The binder covered a patch on a bacterial Fido domain-containing protein, where helices presented aliphatic and aromatic side chains beside a tryptophan on a strand, with lysines and an arginine on nearby loops.

Target sequence: MKIISIVEVEYVAYSLAKELMSWNEPIPDFGSRFPNILESCLAAPFHTFGGKNLYKGLIQRASALFYLMIKNHPFQNGNKRIAMTALFYFLHKNKKWLKVDNQELYNFAKWVAASNPKLKAETLLAIQKFIKTYLVNR

Starting minibinder, 67 residues: METLEELKRRRRERSKELNRRFDEAAARIEAAKAAGDKAALRREAAEIIRVMKLIDENLDEIERDEQ

Modelled complex:
Amino acid sequence: MKIISIVEVEYVAYSLAKELMSWNEPIPDFGSRFPNILESCLAAPFHTFGGKNLYKGLIQRASALFYLMIKNHPFQNGNKRIAMTALFYFLHKNKKWLKVDNQELYNFAKWVAASNPKLKAETLLAIQKFIKTYLVNR
Amino acid sequence: METLEELKRRRRERSKELNRRFDEAAARIEAAKAAGDKAALRREAAEIIRVMKLIDENLDEIERDEQ
Repeated sequence: MKIISIVEVEYVAYSLAKELMSWNEPIPDFGSRFPNILESCLAAPFHTFGGKNLYKGLIQRASALFYLMIKNHPFQNGNKRIAMTALFYFLHKNKKWLKVDNQELYNFAKWVAASNPKLKAETLLAIQKFIKTYLVNR
Repeated sequence: METLEELKRRRRERSKELNRRFDEAAARIEAAKAAGDKAALRREAAEIIRVMKLIDENLDEIERDEQ
């Protein structure tokens, strides 16, 4: 399974968000990010505990990436939009396409952002279902 | 006049071409990252973004054709 790196976030996910999702609110400079938080968000979907993967398979890992990028705020602003483009790129790298209207995905991202952090497991399951609904093969 | 089967074949061929372009650009991103080549990173990211848009458009056409 191919991972997404900080460099790919900077050069692909960030550029994609700026091009497609400016929406009268500019995305802050990449240098204004919180580097430790961002690194953790990108690494956590691949973490193991007790020798077992915490998240198993593409959909669970994509869901964790999306959730963490939204909830842990690796950027001063634009976290929802960058989480969307990081999700698109991660899935595309792994031979999957997420075919959903950008506004529908953004509305869902707003729901995730507003979710109760104590209900993380339930929120992750909802994200997995959302991804499964719109995931297409090539 | 193109038949339904000819149209489906044309859509699949375009999908394969776009997938190949995406995979090649992604591989060049990894090479540019390893080399510290910022100009190559910018160039290949732009190609990836172009290809992602074309994939999305091609999927829209497929969806319309299946109405």

Every structure and effect on binding described here came from computation, not from experiment.

At the start, the binder's second helix laid L41, A45, I48, I49 and M52 along the target's helices, while its first helix set F22 against target Y89, H92 and K93. Each step mutated the best design so far and was compared with it.

When N19D+F22E was introduced in the first helix, the predicted complex was about as tight as before, and the pair was not kept. D19 turned packing against target R138 into a salt bridge. E22 gave up target Y89 and K93, but hydrogen-bonded to H92 and also paired with R138. The new polar contacts may have offset the loss of the ring.

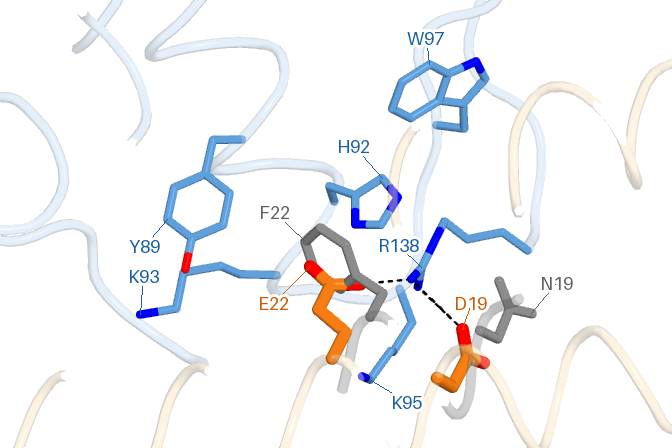
N19D+F22E near target Y89, H92, K93 and R138, with old side chains gray, new ones orange and target residues blue. Each close-up shows one of several predicted models, with close polar atoms joined by dashes; a bond that most other predictions lack is treated as absent in the text.

A pass with N19D+F22I seemed to hurt predicted binding badly. The binder could no longer be placed reliably, leaving no new contacts to inspect. Since D19 had been tolerated alongside glutamate, isoleucine perhaps supplied neither the ring's packing nor a polar substitute.

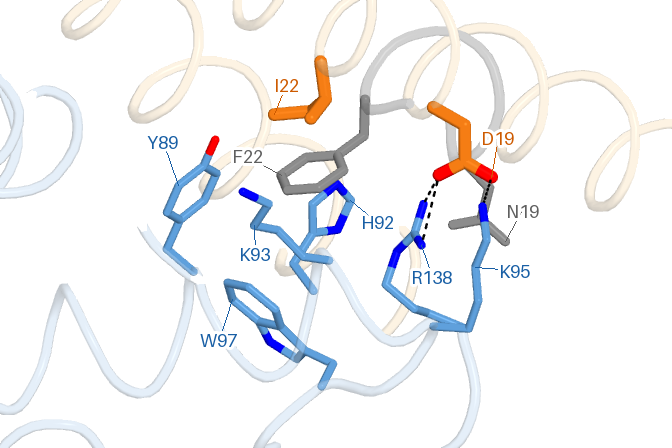
N19D+F22I near target Y89, H92, K93 and R138.

Following A45I, the modelled complex was far less stable. This second-helix alanine had sat against target Y11 and V12, and the mutant had no trustworthy docked position. A branched side chain may have been too bulky there.

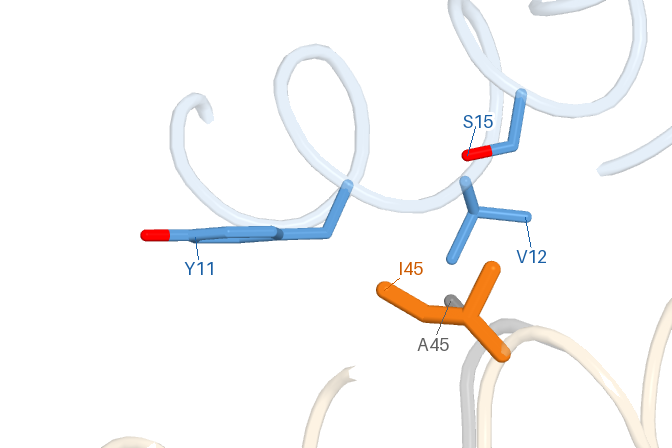
A45I beside target Y11, V12 and S15.

When K33L+L41V was introduced, the predicted complex was weaker. L33 touched target V7 as the lysine had, but the shorter V41 lost V7 and kept only Y11. Binder I29 also left target E8. Thinner packing was a plausible cause, though neither mutation was tested alone.

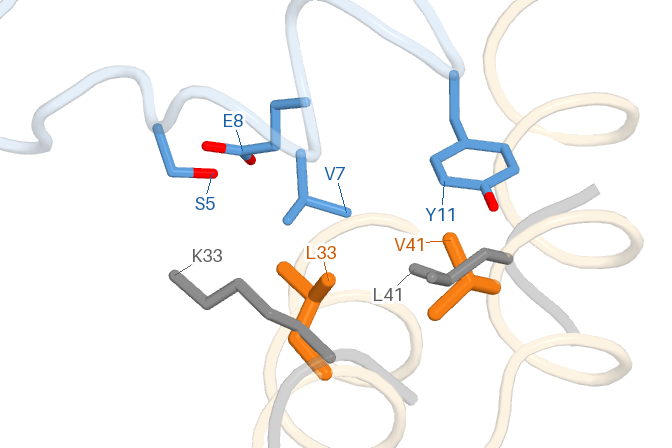
K33L+L41V near target V7, E8 and Y11.

Trying S15K+N19S in the first helix seemed to help predicted binding, and this became the best design so far. Binder S15 had made no steady contact, whereas the longer lysine hydrogen-bonded to the backbone of target N137 and lay against R138. S19 replaced packing on that arginine with hydrogen bonds. Together they probably secured the end of the target chain.

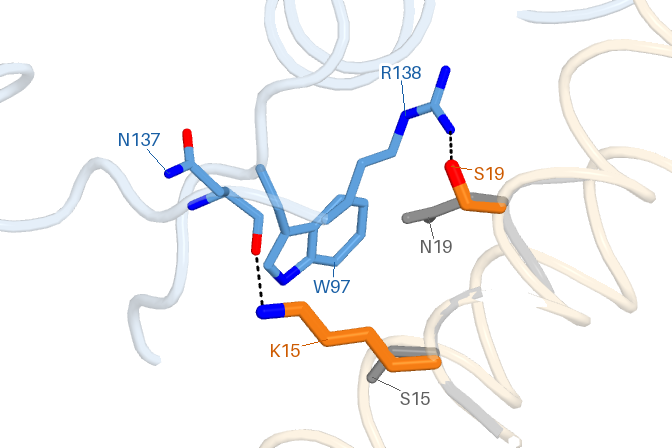
S15K+N19S beside target N137 and R138.

Following F22Y+I48L, the computed complex was less stable. Y22 kept target H92 and R138 but lost Y89 and K93, while L48 retained the isoleucine's partners, target V12 and Y89. Binder M52 also slipped off target F88. Either the added hydroxyl or the altered branching could have disturbed the fit.

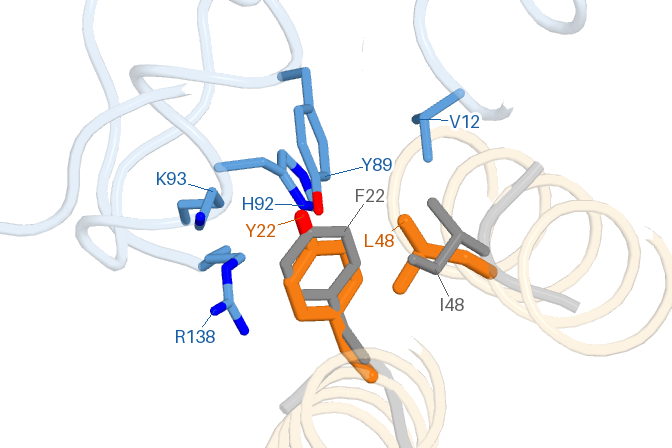
F22Y+I48L among target V12, Y89, H92, K93 and R138.

With F22V+D60W in place, the predicted complex was weaker. Valine only grazed target R138 and gave up the ring's contacts with Y89, H92 and K93. In the second helix, W60 rested on target K99 and V100, but the salt bridges from binder D56 and D60 to K99 disappeared. The new packing apparently could not cover these losses.

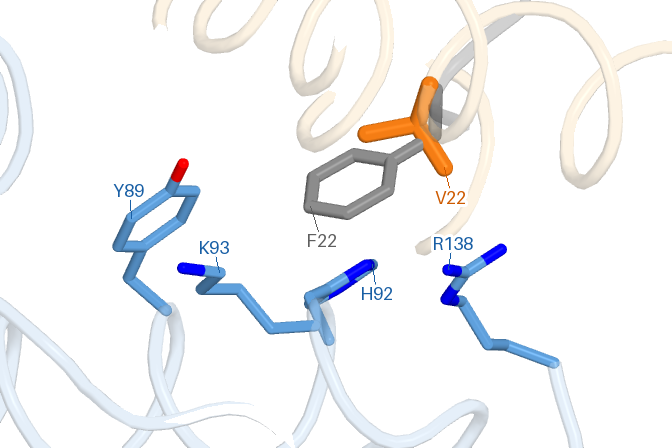
F22V near target Y89, H92, K93 and R138.

A fresh pass at A45I, now alongside K15 and S19, seemed to hurt modelled binding. Isoleucine touched target V12 as well as the alanine's partner Y11, but binder I29, E30 and L41 lost their respective contacts with target E8, K93 and V7. Extra bulk may have pushed the surrounding interface apart.

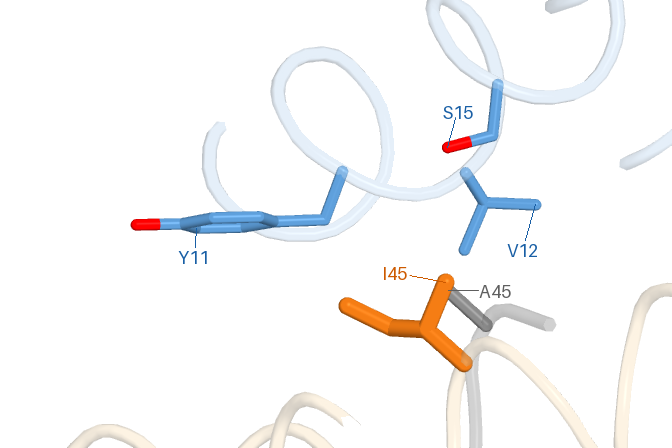
A45I with target Y11, V12 and S15.

Following M52P, the predicted complex was far less stable. Methionine had reached target L16, F88, H92 and W97, while proline kept only H92 and W97. Binder K53 also lost its salt bridge to target E19. Proline lacks the backbone hydrogen that a helix needs, so it probably distorted the second helix as well as removing packing.

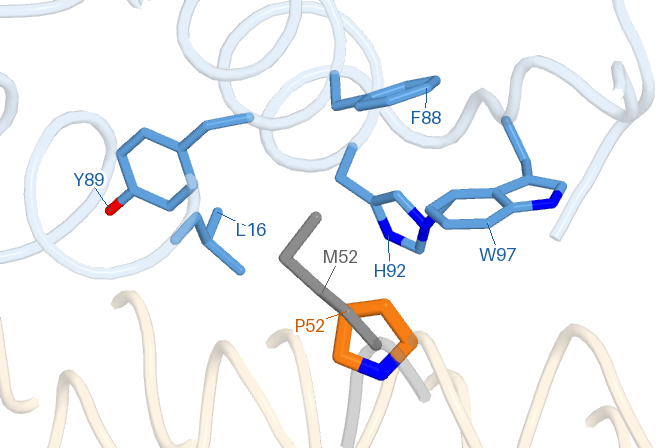
M52P among target L16, F88, H92 and W97.

When R42A+I55V was introduced in the second helix, predicted binding was essentially no different, and the pair was set aside. A42 settled against target Y11, which arginine had only brushed. V55 kept target H92 and exchanged R138 for W97, so the smaller side chains still found partners.

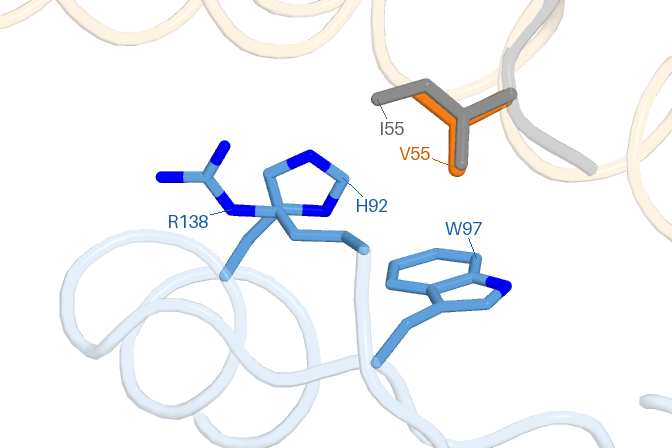
I55V beside target H92, W97 and R138.

A pass with A26L+K33E in the first helix seemed to help computed binding, and both mutations were carried forward. Alanine had scarcely reached target Y89, whereas leucine lay against K2 and K93, whose long hydrocarbon stems can suit a nonpolar neighbor. E33 kept target V7 and added a hydrogen bond to S5, despite sitting near the similarly charged E8. Binder E30 switched its salt bridge from target K93 to K2. Either mutation could have driven the gain.

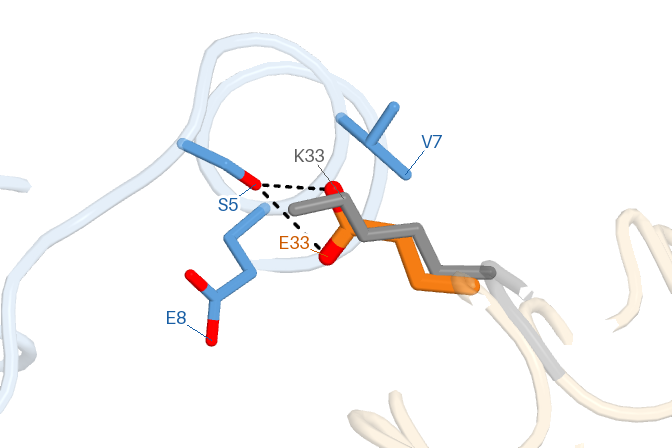
K33E near target S5, V7 and E8.

Following I55F, the modelled complex was more stable, giving a new best design so far. Isoleucine had touched only target H92, while phenylalanine spanned H92, W97 and R138. A broad ring likely suited these flat side chains well enough to outweigh lost contacts elsewhere, including those of binder M52 with target L16 and F88.

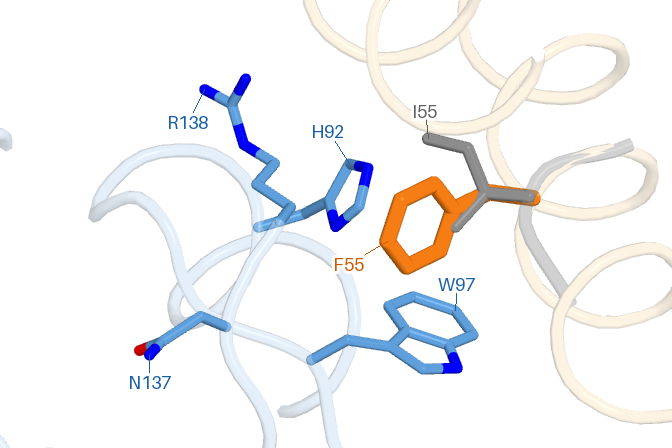
I55F among target H92, W97 and R138.

When R42K was introduced, the predicted complex was weaker. Both side chains were positive and both leaned on target Y11, so the contacts did not explain the drop.

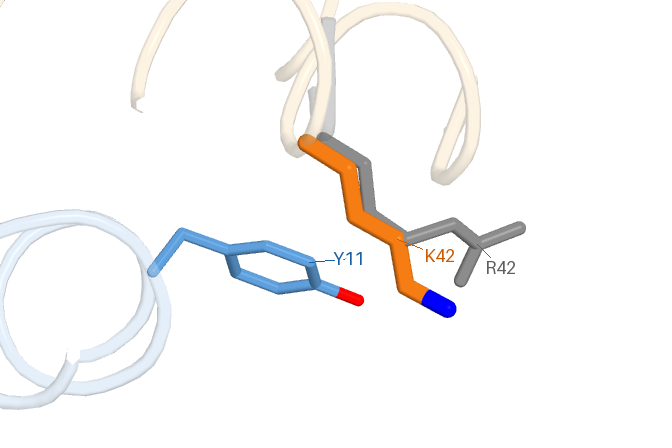
R42K beside target Y11.

Trying L26V seemed neutral for predicted binding, and leucine stayed. It had rested on target K2, Y89 and K93, while valine merely skimmed Y89 and K93. A restored salt bridge from binder E30 to target K93 may have compensated.

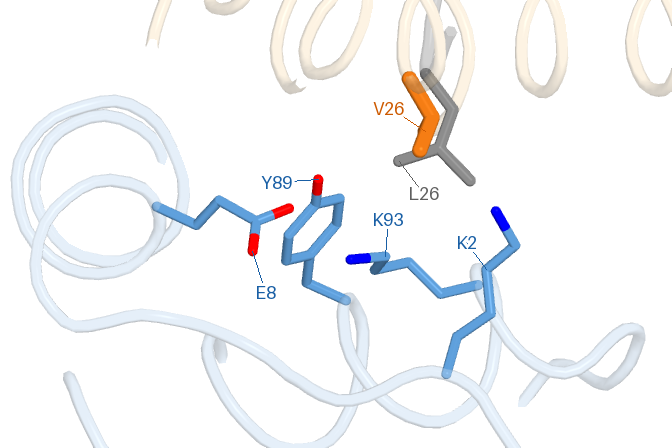
L26V near target K2, Y89 and K93.

Following E30Q, the computed complex was about equally stable, and glutamate was retained. Glutamine lost the salt bridge to target K2 and only brushed K93, but it also removed a negative charge near target E8. The two effects plausibly cancelled.

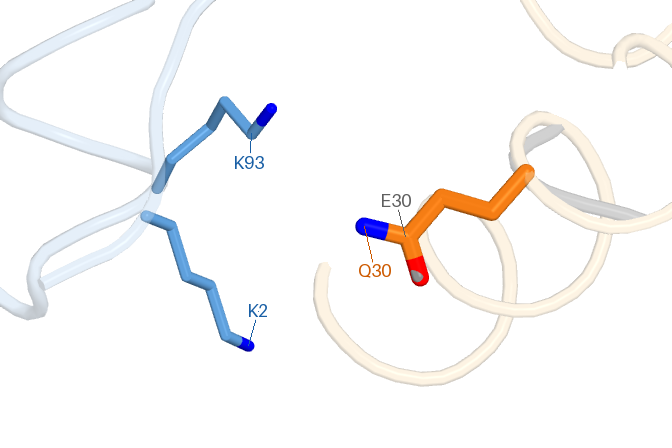
E30Q near target K2 and K93.

With K53M+D60L in the second helix, the predicted complex was much weaker. M53 traded a salt bridge with target E19 for packing on L20, and L60 found no lasting partner to replace target K99. Binder D56 also lost its hydrogen bond to target W97. Nonpolar side chains seemed poor substitutes opposite these charges, although each mutation's share was unresolved.

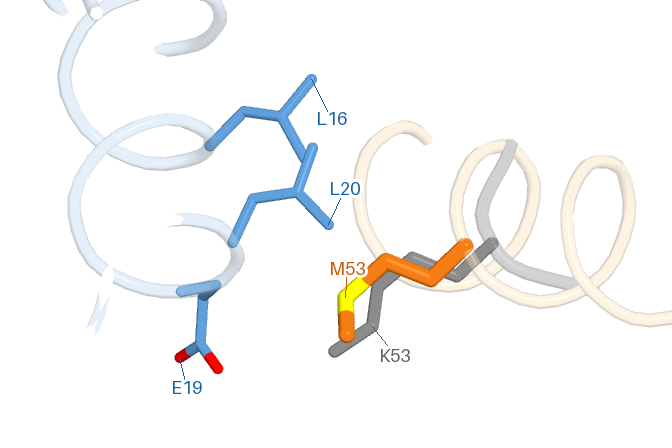
K53M beside target L16, E19 and L20.

A pass at I49M seemed to hurt modelled binding severely. Methionine kept target S15 and L16 but lost V12, as did neighboring binder I48. The branched isoleucine may have fitted this helical surface in a way that a flexible chain could not.

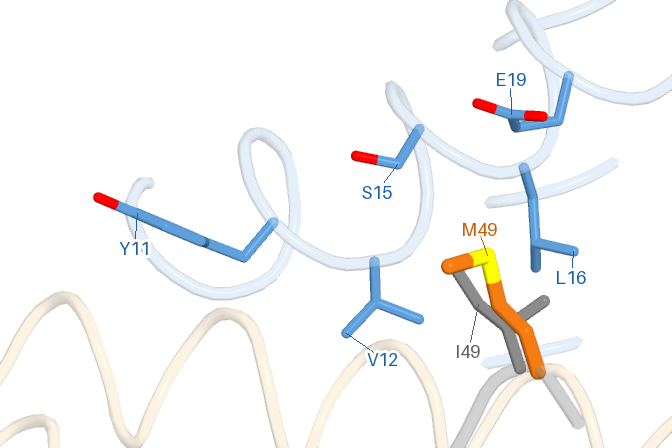
I49M among target V12, S15 and L16.

Following K15G+E30Q, the predicted complex was about as stable as before, and the pair was not adopted. Glycine gave up the lysine's contacts with target N137 and R138, while Q30 again lost target K2. Since E30Q alone had been neutral, K15 looked dispensable here, hinting that S19 mattered more in their earlier joint gain.

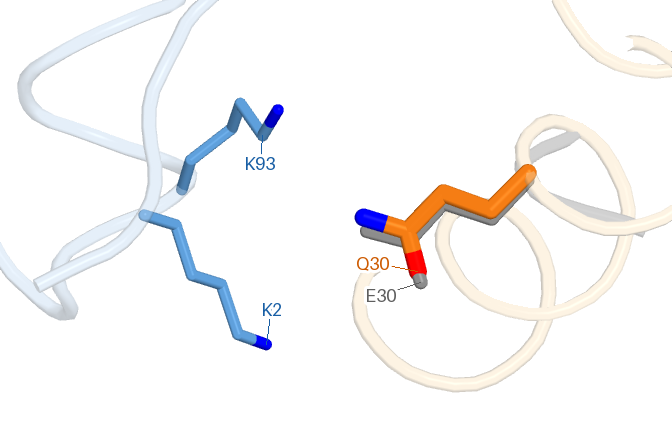
E30Q with target K2 and K93.

The best design overall carried S15K+N19S+A26L+K33E+I55F. It had a confidently modelled interface and was predicted to bind far better than the start.

Final sequence: METLEELKRRRRERKKELSRRFDEALARIEAAEAAGDKAALRREAAEIIRVMKLFDENLDEIERDEQ

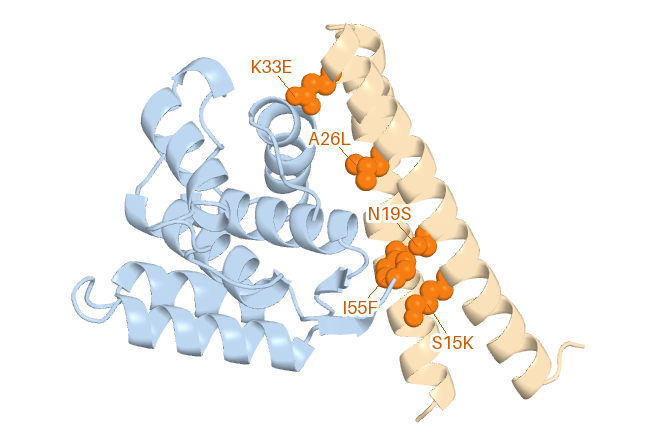
The whole final complex, with the target pale blue, the binder pale orange and side chains that differ from the start as orange spheres.

For this target, the predictions favored a closely fitted nonpolar core on the binder: a small alanine at 45 facing target Y11, isoleucines at 48 and 49 over V12, and methionine at 52 with phenylalanines at 22 and 55 around target Y89, H92 and W97. Around that core, they favored leucine or valine at 26 and, on evidence from paired mutations, leucine at 41, hydrogen-bonding side chains at 19 and 33, and charges at 53 and 60 opposite to those of target E19 and K99. Binder positions 15 and 30 were more forgiving.

The predictions argued against bulk at binder position 45, methionine at 49, proline at 52, lysine at 42, and removing the charges at 53 and 60 together. Variants that replaced F22 also lost ground, except when glutamate, paired with D19, offered polar contacts in return.